# Tuning a minibinder against an actinomycete ABM domain protein

The starting design is a 90-residue minibinder that lays its second and fourth helices against an ABM domain-containing protein from Actinomycetes.

Target sequence: MSTSQKFVQIVDFETDRIDEMRALAEEGEQGFAGREDAPKRRLVLRDRNRPDHYLVVVEFDSYEAAMRNSESEETGKFAQRMAALCTRPPTFTDCDVVDAAEF

Starting binder sequence: SRAEFERAARAAAEAALDRLGERLPEMPSREEFHEAYEETLRSLARSILENGGSDLGRGMRERAGDEDEAVKILRRLGMRKSMELRFHFP

Structure prediction before any mutation:
Amino acid sequence: MSTSQKFVQIVDFETDRIDEMRALAEEGEQGFAGREDAPKRRLVLRDRNRPDHYLVVVEFDSYEAAMRNSESEETGKFAQRMAALCTRPPTFTDCDVVDAAEF
Amino acid sequence: SRAEFERAARAAAEAALDRLGERLPEMPSREEFHEAYEETLRSLARSILENGGSDLGRGMRERAGDEDEAVKILRRLGMRKSMELRFHFP
Repeated sequence: MSTSQKFVQIVDFETDRIDEMRALAEEGEQGFAGREDAPKRRLVLRDRNRPDHYLVVVEFDSYEAAMRNSESEETGKFAQRMAALCTRPPTFTDCDVVDAAEF
Repeated sequence: SRAEFERAARAAAEAALDRLGERLPEMPSREEFHEAYEETLRSLARSILENGGSDLGRGMRERAGDEDEAVKILRRLGMRKSMELRFHFP
């Protein structure tokens, strides 16, 4: 039984304005609600060893869904607003999910 | 191949956005930046589609049925560079 290849993007960023970043993310989610190509899961992680360093793990149903999501003008405007809250440019790691489990 | 196309298209998008960045230190508004950014991508898309003899032009025509679709592809491939540019604005 083959499932579609899930895709995860990891965004590595630094901000001293995390509350504004969370508000921005919440606003974006409302704008994408119900869209087929919208993210399916999101985790916001704070690095315990580096102050103001965060990681966002965003799961999509497929790479193609993520591609469509990233192509929209709305996502581009969100990305610009996100960058404005960072103390350095964010970095991105694009991943295919090769295994997943729940315990 | 798709990998070769994406590599070339990303390089072209990033180069065009680098040139935009050289012009932008005096453009303070979000609207001014967004307009210049979108115009830059559309101008590049048009140039690529008009150069159908190049590998990049052929690759784009295989993947984009019109200028609008080409802009979408370039926006995706250049989005991370555009975030670097936005970081340098208020």

Helix 2 sets F33 against target Q80 and H34 against target E73 and K77. On helix 4, R75 hydrogen-bonds to the backbone of target E71, while R76 and R80 form salt bridges with target E71 and D94, respectively. M79 and M83 cover a nonpolar patch made of target A79, A83 and F92, and F87 rests on the target loop from C86 to P89.

All the structures and binding effects here come from computational prediction, with nothing measured in a lab. Residues belong to the binder unless marked as the target's, and each mutant is built on and compared with the working design, meaning the best one so far.

## 1. R30→L

The R30→L mutant is predicted to engage the target far more strongly than the starting design. On helix 2, arginine only grazes target R81, whereas leucine packs against it, probably helped by the removal of a positive charge beside another. H34 also gains a hydrogen bond to target Q80, and E38 and R75 pick up contacts with target E73 and S72, respectively. L30 goes into the working design.

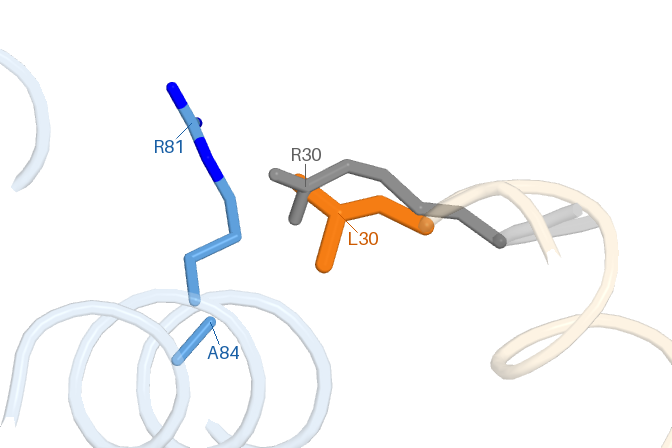
R30→L beside target R81 and A84, with the old side chain in gray, the new one in orange and target residues in blue. Throughout, dashed lines are the polar contacts of just the one model drawn; the discussion ignores those that don't recur across predictions.

## 2. F33→L/F87→L

Computationally, the binder carrying F33→L/F87→L binds much less well than the working design. The rings normally lie against target Q80 and the target's C86–P89 loop, and the mutant cannot be placed reliably. Leucine may fill either site poorly, but the paired swaps leave open which matters.

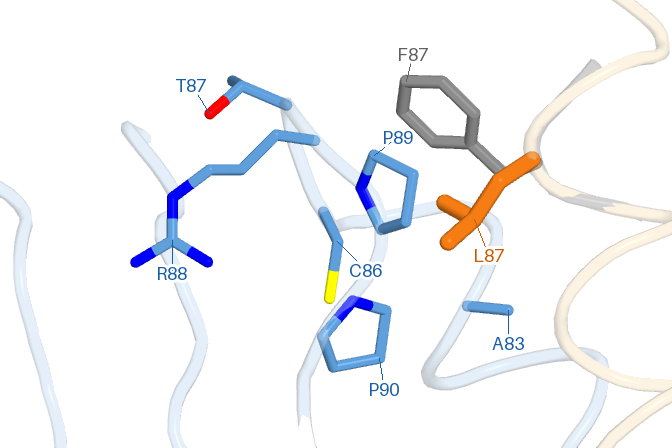
F87→L beside target A83 and the target loop from C86 to P90.

## 3. R75→N/R76→N

If R75→N/R76→N is applied, binding is expected to drop sharply. N75 has no stable partner, and N76 hydrogen-bonds to the backbone of target S70 and E71 but gives up the salt bridge and the contact with target M67. On helix 2, F33 also leaves target Q80 and H34 leaves target E73. Short, neutral side chains seem a poor match for this acidic stretch.

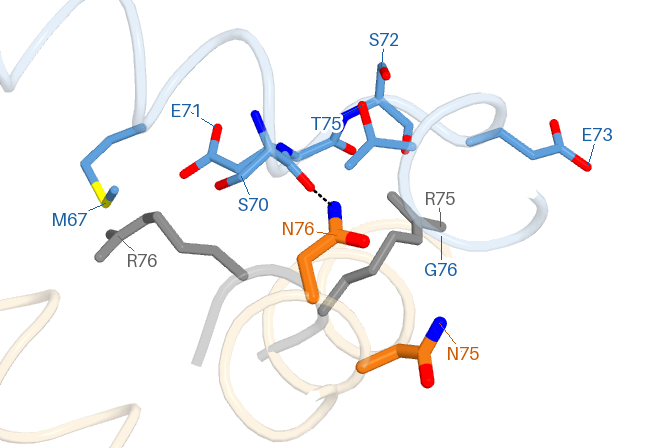
R75→N/R76→N with target M67, S70, E71, S72 and E73.

## 4. Y37→R/R75→V

The Y37→R/R75→V mutant engages the target far more weakly in the model, with no trustworthy bound arrangement. Y37 only brushes target Q80, while R75 holds the target's E71 backbone, S72 and E73. That makes losing R75 the likelier cause, though neither swap is isolated.

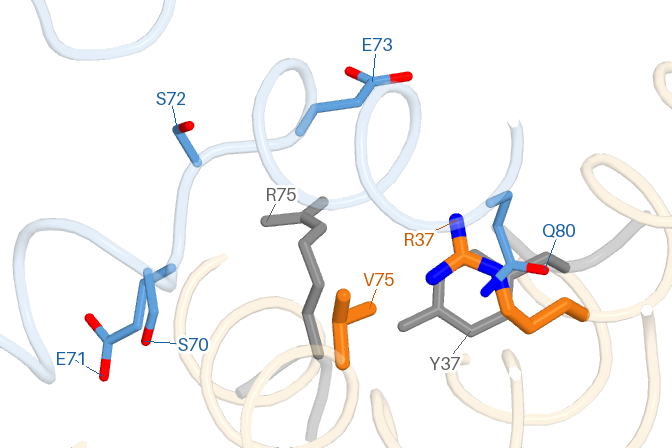
Y37→R/R75→V near target S70 to E73 and Q80.

## 5. F87→I

By computation, the binder carrying F87→I binds about as well as the working design. Isoleucine keeps target R88 and P89 and trades target C86 and T87 for A83, apparently an even exchange. The working design keeps F87.

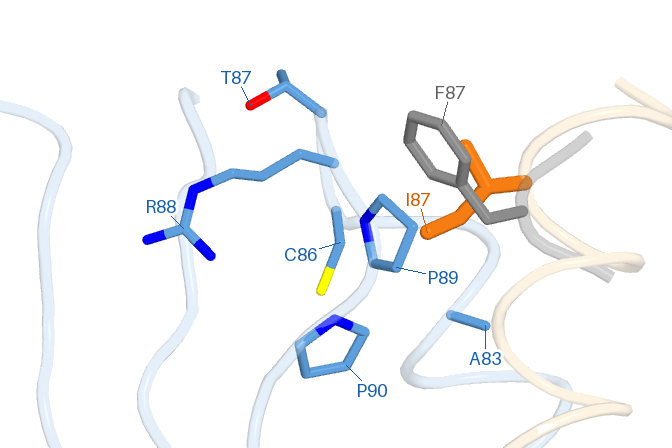
F87→I among target A83, C86, T87, R88 and P89.

## 6. H34→F

With H34→F, predicted binding falls steeply. Phenylalanine lies against target K77 and Q80 but cannot make histidine's hydrogen bonds to target E73 and Q80. S82 gains a hydrogen bond to target Q80 as R86 loses contact with it. The polar atoms of the histidine ring probably matter more than its bulk.

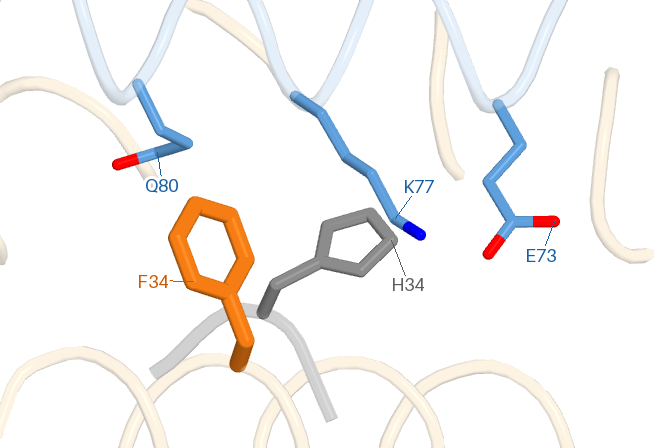
H34→F with target E73, K77 and Q80.

## 7. L30→V

The L30→V mutant is predicted to hold the target much less strongly, and its placement is uncertain. Valine is shorter than leucine and less comfortable in a helix, so it may fail to reach target R81. Simply being uncharged here does not appear to be enough.

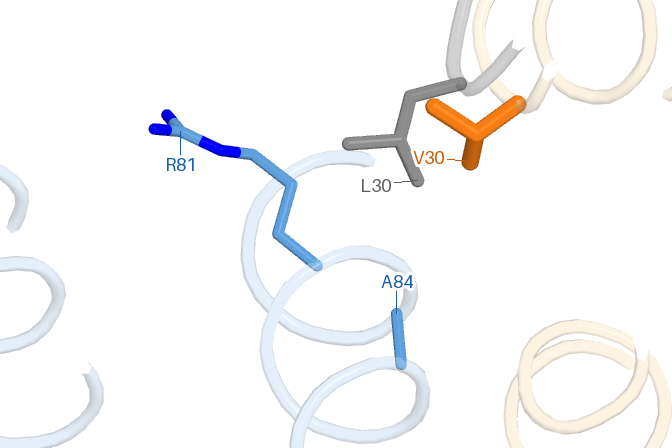
L30→V overlaid on the earlier design's pose, near target R81 and A84.

## 8. E38→D/S82→A

In the calculation, E38→D/S82→A compares very unfavorably with the working design. Beforehand, E38 leans on target E73 despite their like charges, and S82 hardly meets target Q80. No dependable complex emerges for the mutant, so the contacts cannot say which swap hurts.

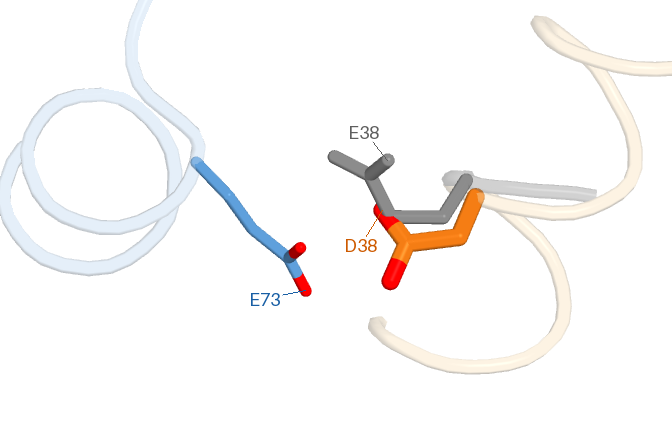
E38→D overlaid on the earlier design's pose, beside target E73.

## 9. E38→G

Apply E38→G and modelled binding goes far down, leaving no convincing pose. Removing a negative charge next to target E73 might sound helpful, but glycine also removes the packing and tends to loosen helices, either of which could outweigh that relief.

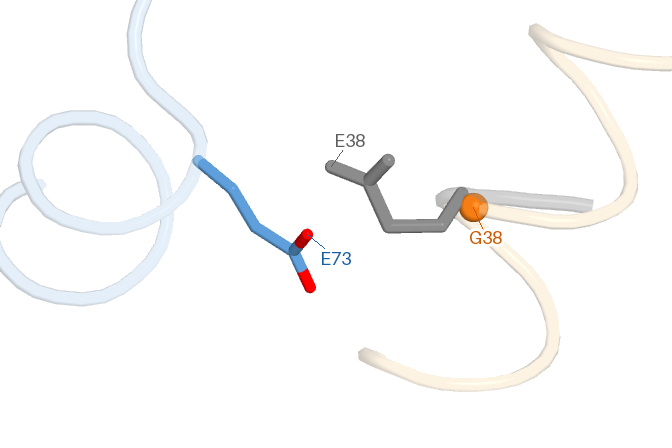
E38→G superimposed on the earlier design's pose, with target E73.

## 10. H34→N/R76→S

The H34→N/R76→S mutant is expected to engage the target far less strongly. The swaps shorten both the hydrogen-bond partner of target E73 and Q80 and the salt-bridge partner of target E71. The binder no longer docks with any certainty, and either change could be responsible.

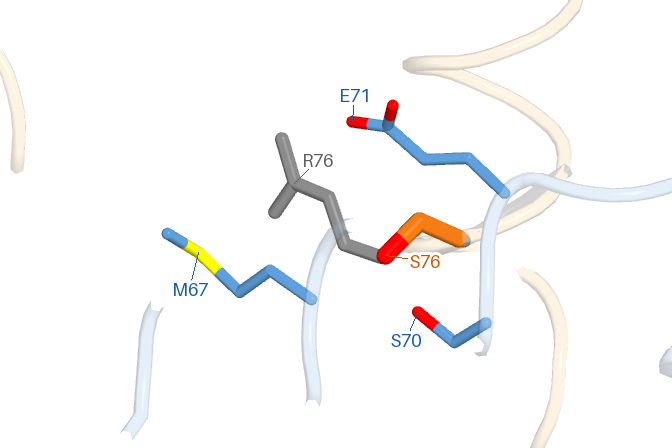
R76→S laid onto the earlier design's pose, near target M67, S70 and E71.

## 11. R86→A

Computationally, the binder carrying R86→A binds better than the working design. Near the end of helix 4, arginine touches target Q80 and A84, while alanine keeps only the former. The contacts don't explain the gain, though a small, helix-friendly residue may fit more easily than a long, charged one. A86 joins L30 in the working design.

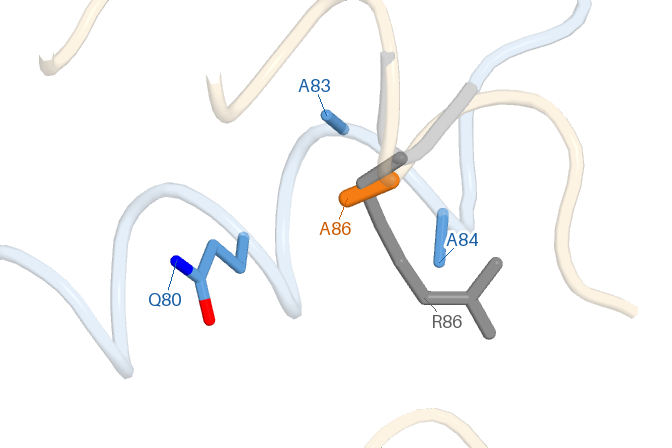
R86→A facing target Q80, A83 and A84.

## 12. R76→W

If R76→W is introduced, predicted binding drops a long way. Tryptophan hydrogen-bonds to target Y63 and lies against target A66, M67 and S70, but it loses target E71. The new contacts apparently cannot replace the salt bridge.

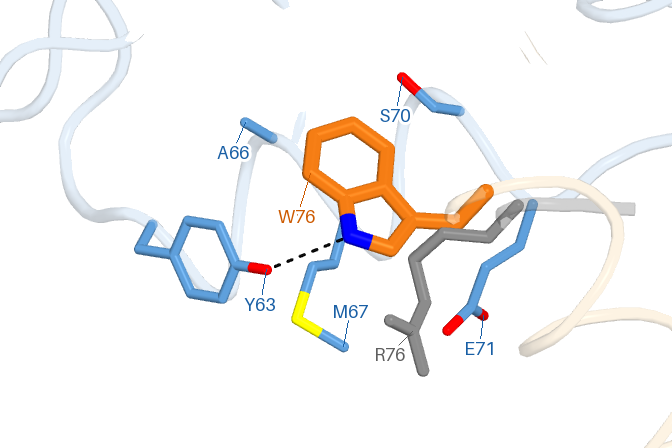
R76→W among target Y63, A66, M67, S70 and E71.

## 13. R75→E

The R75→E mutant grips the target far more weakly in the prediction, which yields no reliable complex. Glutamate cannot donate arginine's hydrogen bond to the backbone of target E71, and its charge is probably repelled by target E71 and E73.

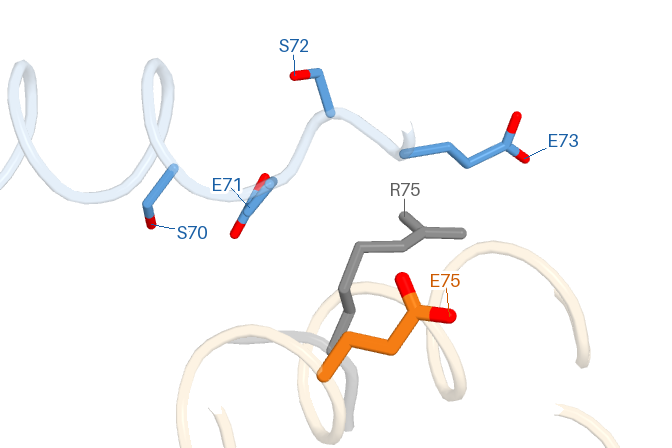
R75→E beside target S70, E71, S72 and E73.

## 14. M83→W

As modelled, the binder with M83→W binds much worse than the working design. Tryptophan keeps methionine's contacts with target A79, A83 and F92 and adds target V11 and P90, so lost contacts are not the explanation. The rigid ring may be too bulky for a patch that suits a flexible chain.

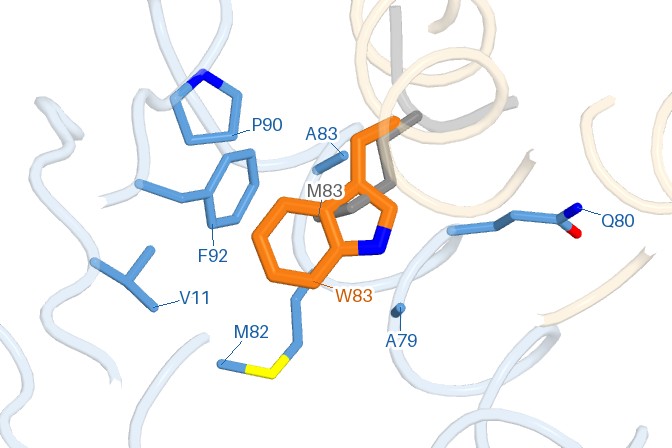
M83→W against target V11, A79, A83, P90 and F92.

## 15. H34→W/Y37→Q

With H34→W/Y37→Q, binding is expected to fall heavily, and no clear pose remains. Tryptophan is unlikely to reproduce histidine's hydrogen bonds to target E73 and Q80, which would echo H34→F. Replacing Y37 could contribute too, despite its faint contact with target Q80.

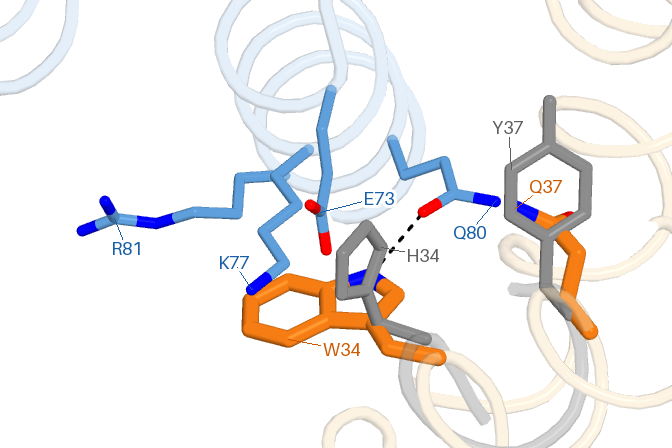
H34→W/Y37→Q with target E73, K77, Q80 and R81.

## 16. E38→H

The E38→H mutant is computed to engage the target much less strongly. Histidine removes the like-charge pairing with target E73 but finds no lasting contact of its own. As with glycine, losing glutamate's packing or its support for the helix may cost more than the repulsion does.

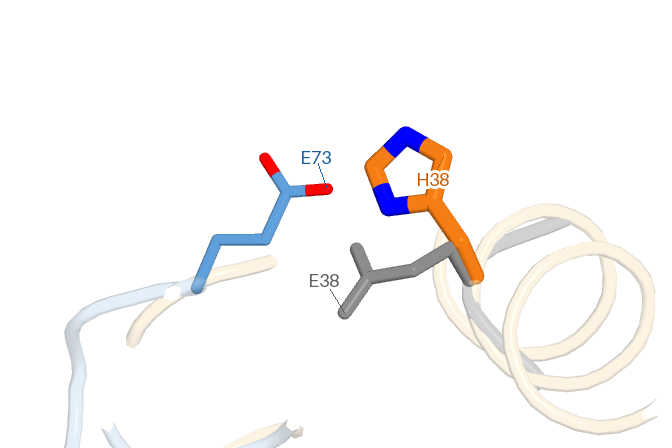
E38→H next to target E73.

## 17. R76→H/A86→Y

Computationally, R76→H/A86→Y binds very poorly beside the working design. H76 hydrogen-bonds to target Y63 and S70 and still touches target M67 and E71, but without the salt bridge. Y86 meets target A83 and A84 in place of Q80. The lost charge and the restored bulk are both plausible causes.

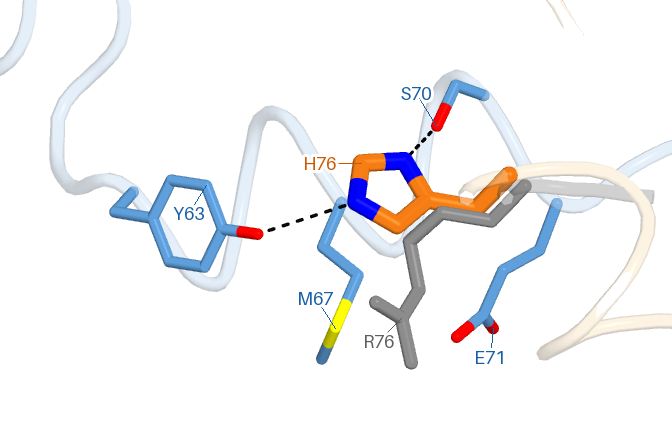
R76→H with target Y63, M67, S70 and E71.

## 18. F87→I/P90→N

If F87→I/P90→N is applied, predicted binding goes up. I87 again trades target C86 and T87 for A83. At the binder's tip, proline only skims target R17, whereas asparagine hydrogen-bonds to the backbone of target C86. Y37 also settles against target Q80, and E84 against target P89. F87→I alone is neutral in mutant 5, which points to N90 or the combination, although P90→N is never tested alone. Both swaps are kept.

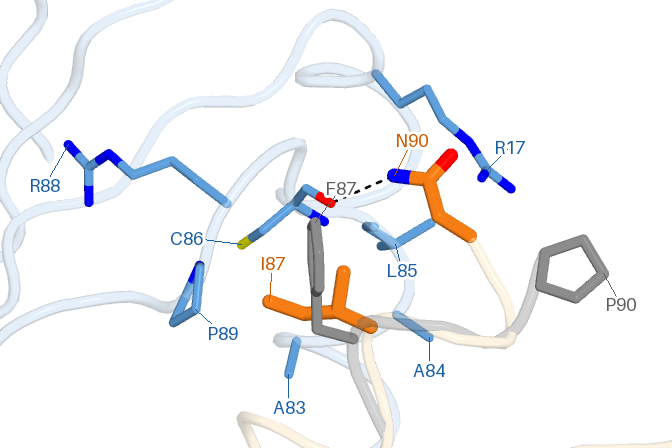
F87→I/P90→N near target R17, A83, C86, R88 and P89.

## The best design and what this target wants

The best design overall carries R30→L/R86→A/F87→I/P90→N. It is predicted to bind far better than the start, with a confidently modelled interface.

Final binder sequence: SRAEFERAARAAAEAALDRLGERLPEMPSLEEFHEAYEETLRSLARSILENGGSDLGRGMRERAGDEDEAVKILRRLGMRKSMELAIHFN

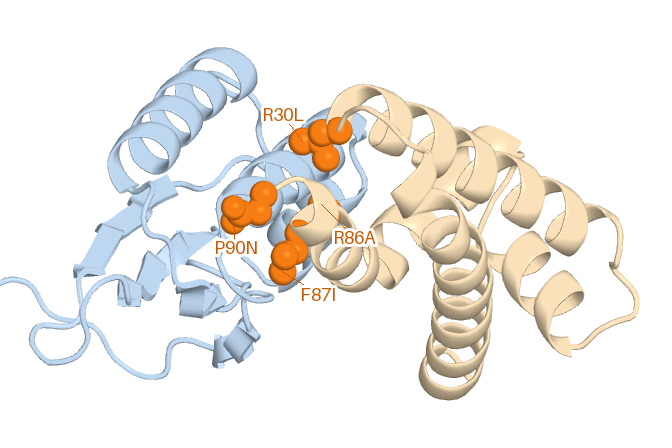
The final complex, with the target in pale blue, the binder in pale orange and side chains that differ from the start as orange spheres.

On helix 4, the predictions favor long, positive side chains at 75 and 76, facing the acidic stretch around target E71 and E73, and flexible methionine at 83 on the nonpolar patch. M79 and the R80 salt bridge to target D94 persist, though neither is varied. Toward the tip, they favor small alanine at 86 and nonpolar isoleucine at 87, paired with an asparagine at 90 that can hydrogen-bond to the target loop's backbone.

On helix 2, they favor leucine at 30 against target R81, histidine at 34 bridging target E73 and Q80, and glutamate at 38 despite the nearby like charge.

The swaps to avoid, by these predictions, are those that remove or reverse the charges at 75 and 76, put arginine or valine at 30, replace E38, or bring larger aromatic rings to 34 or 83, even when those rings touch more of the target.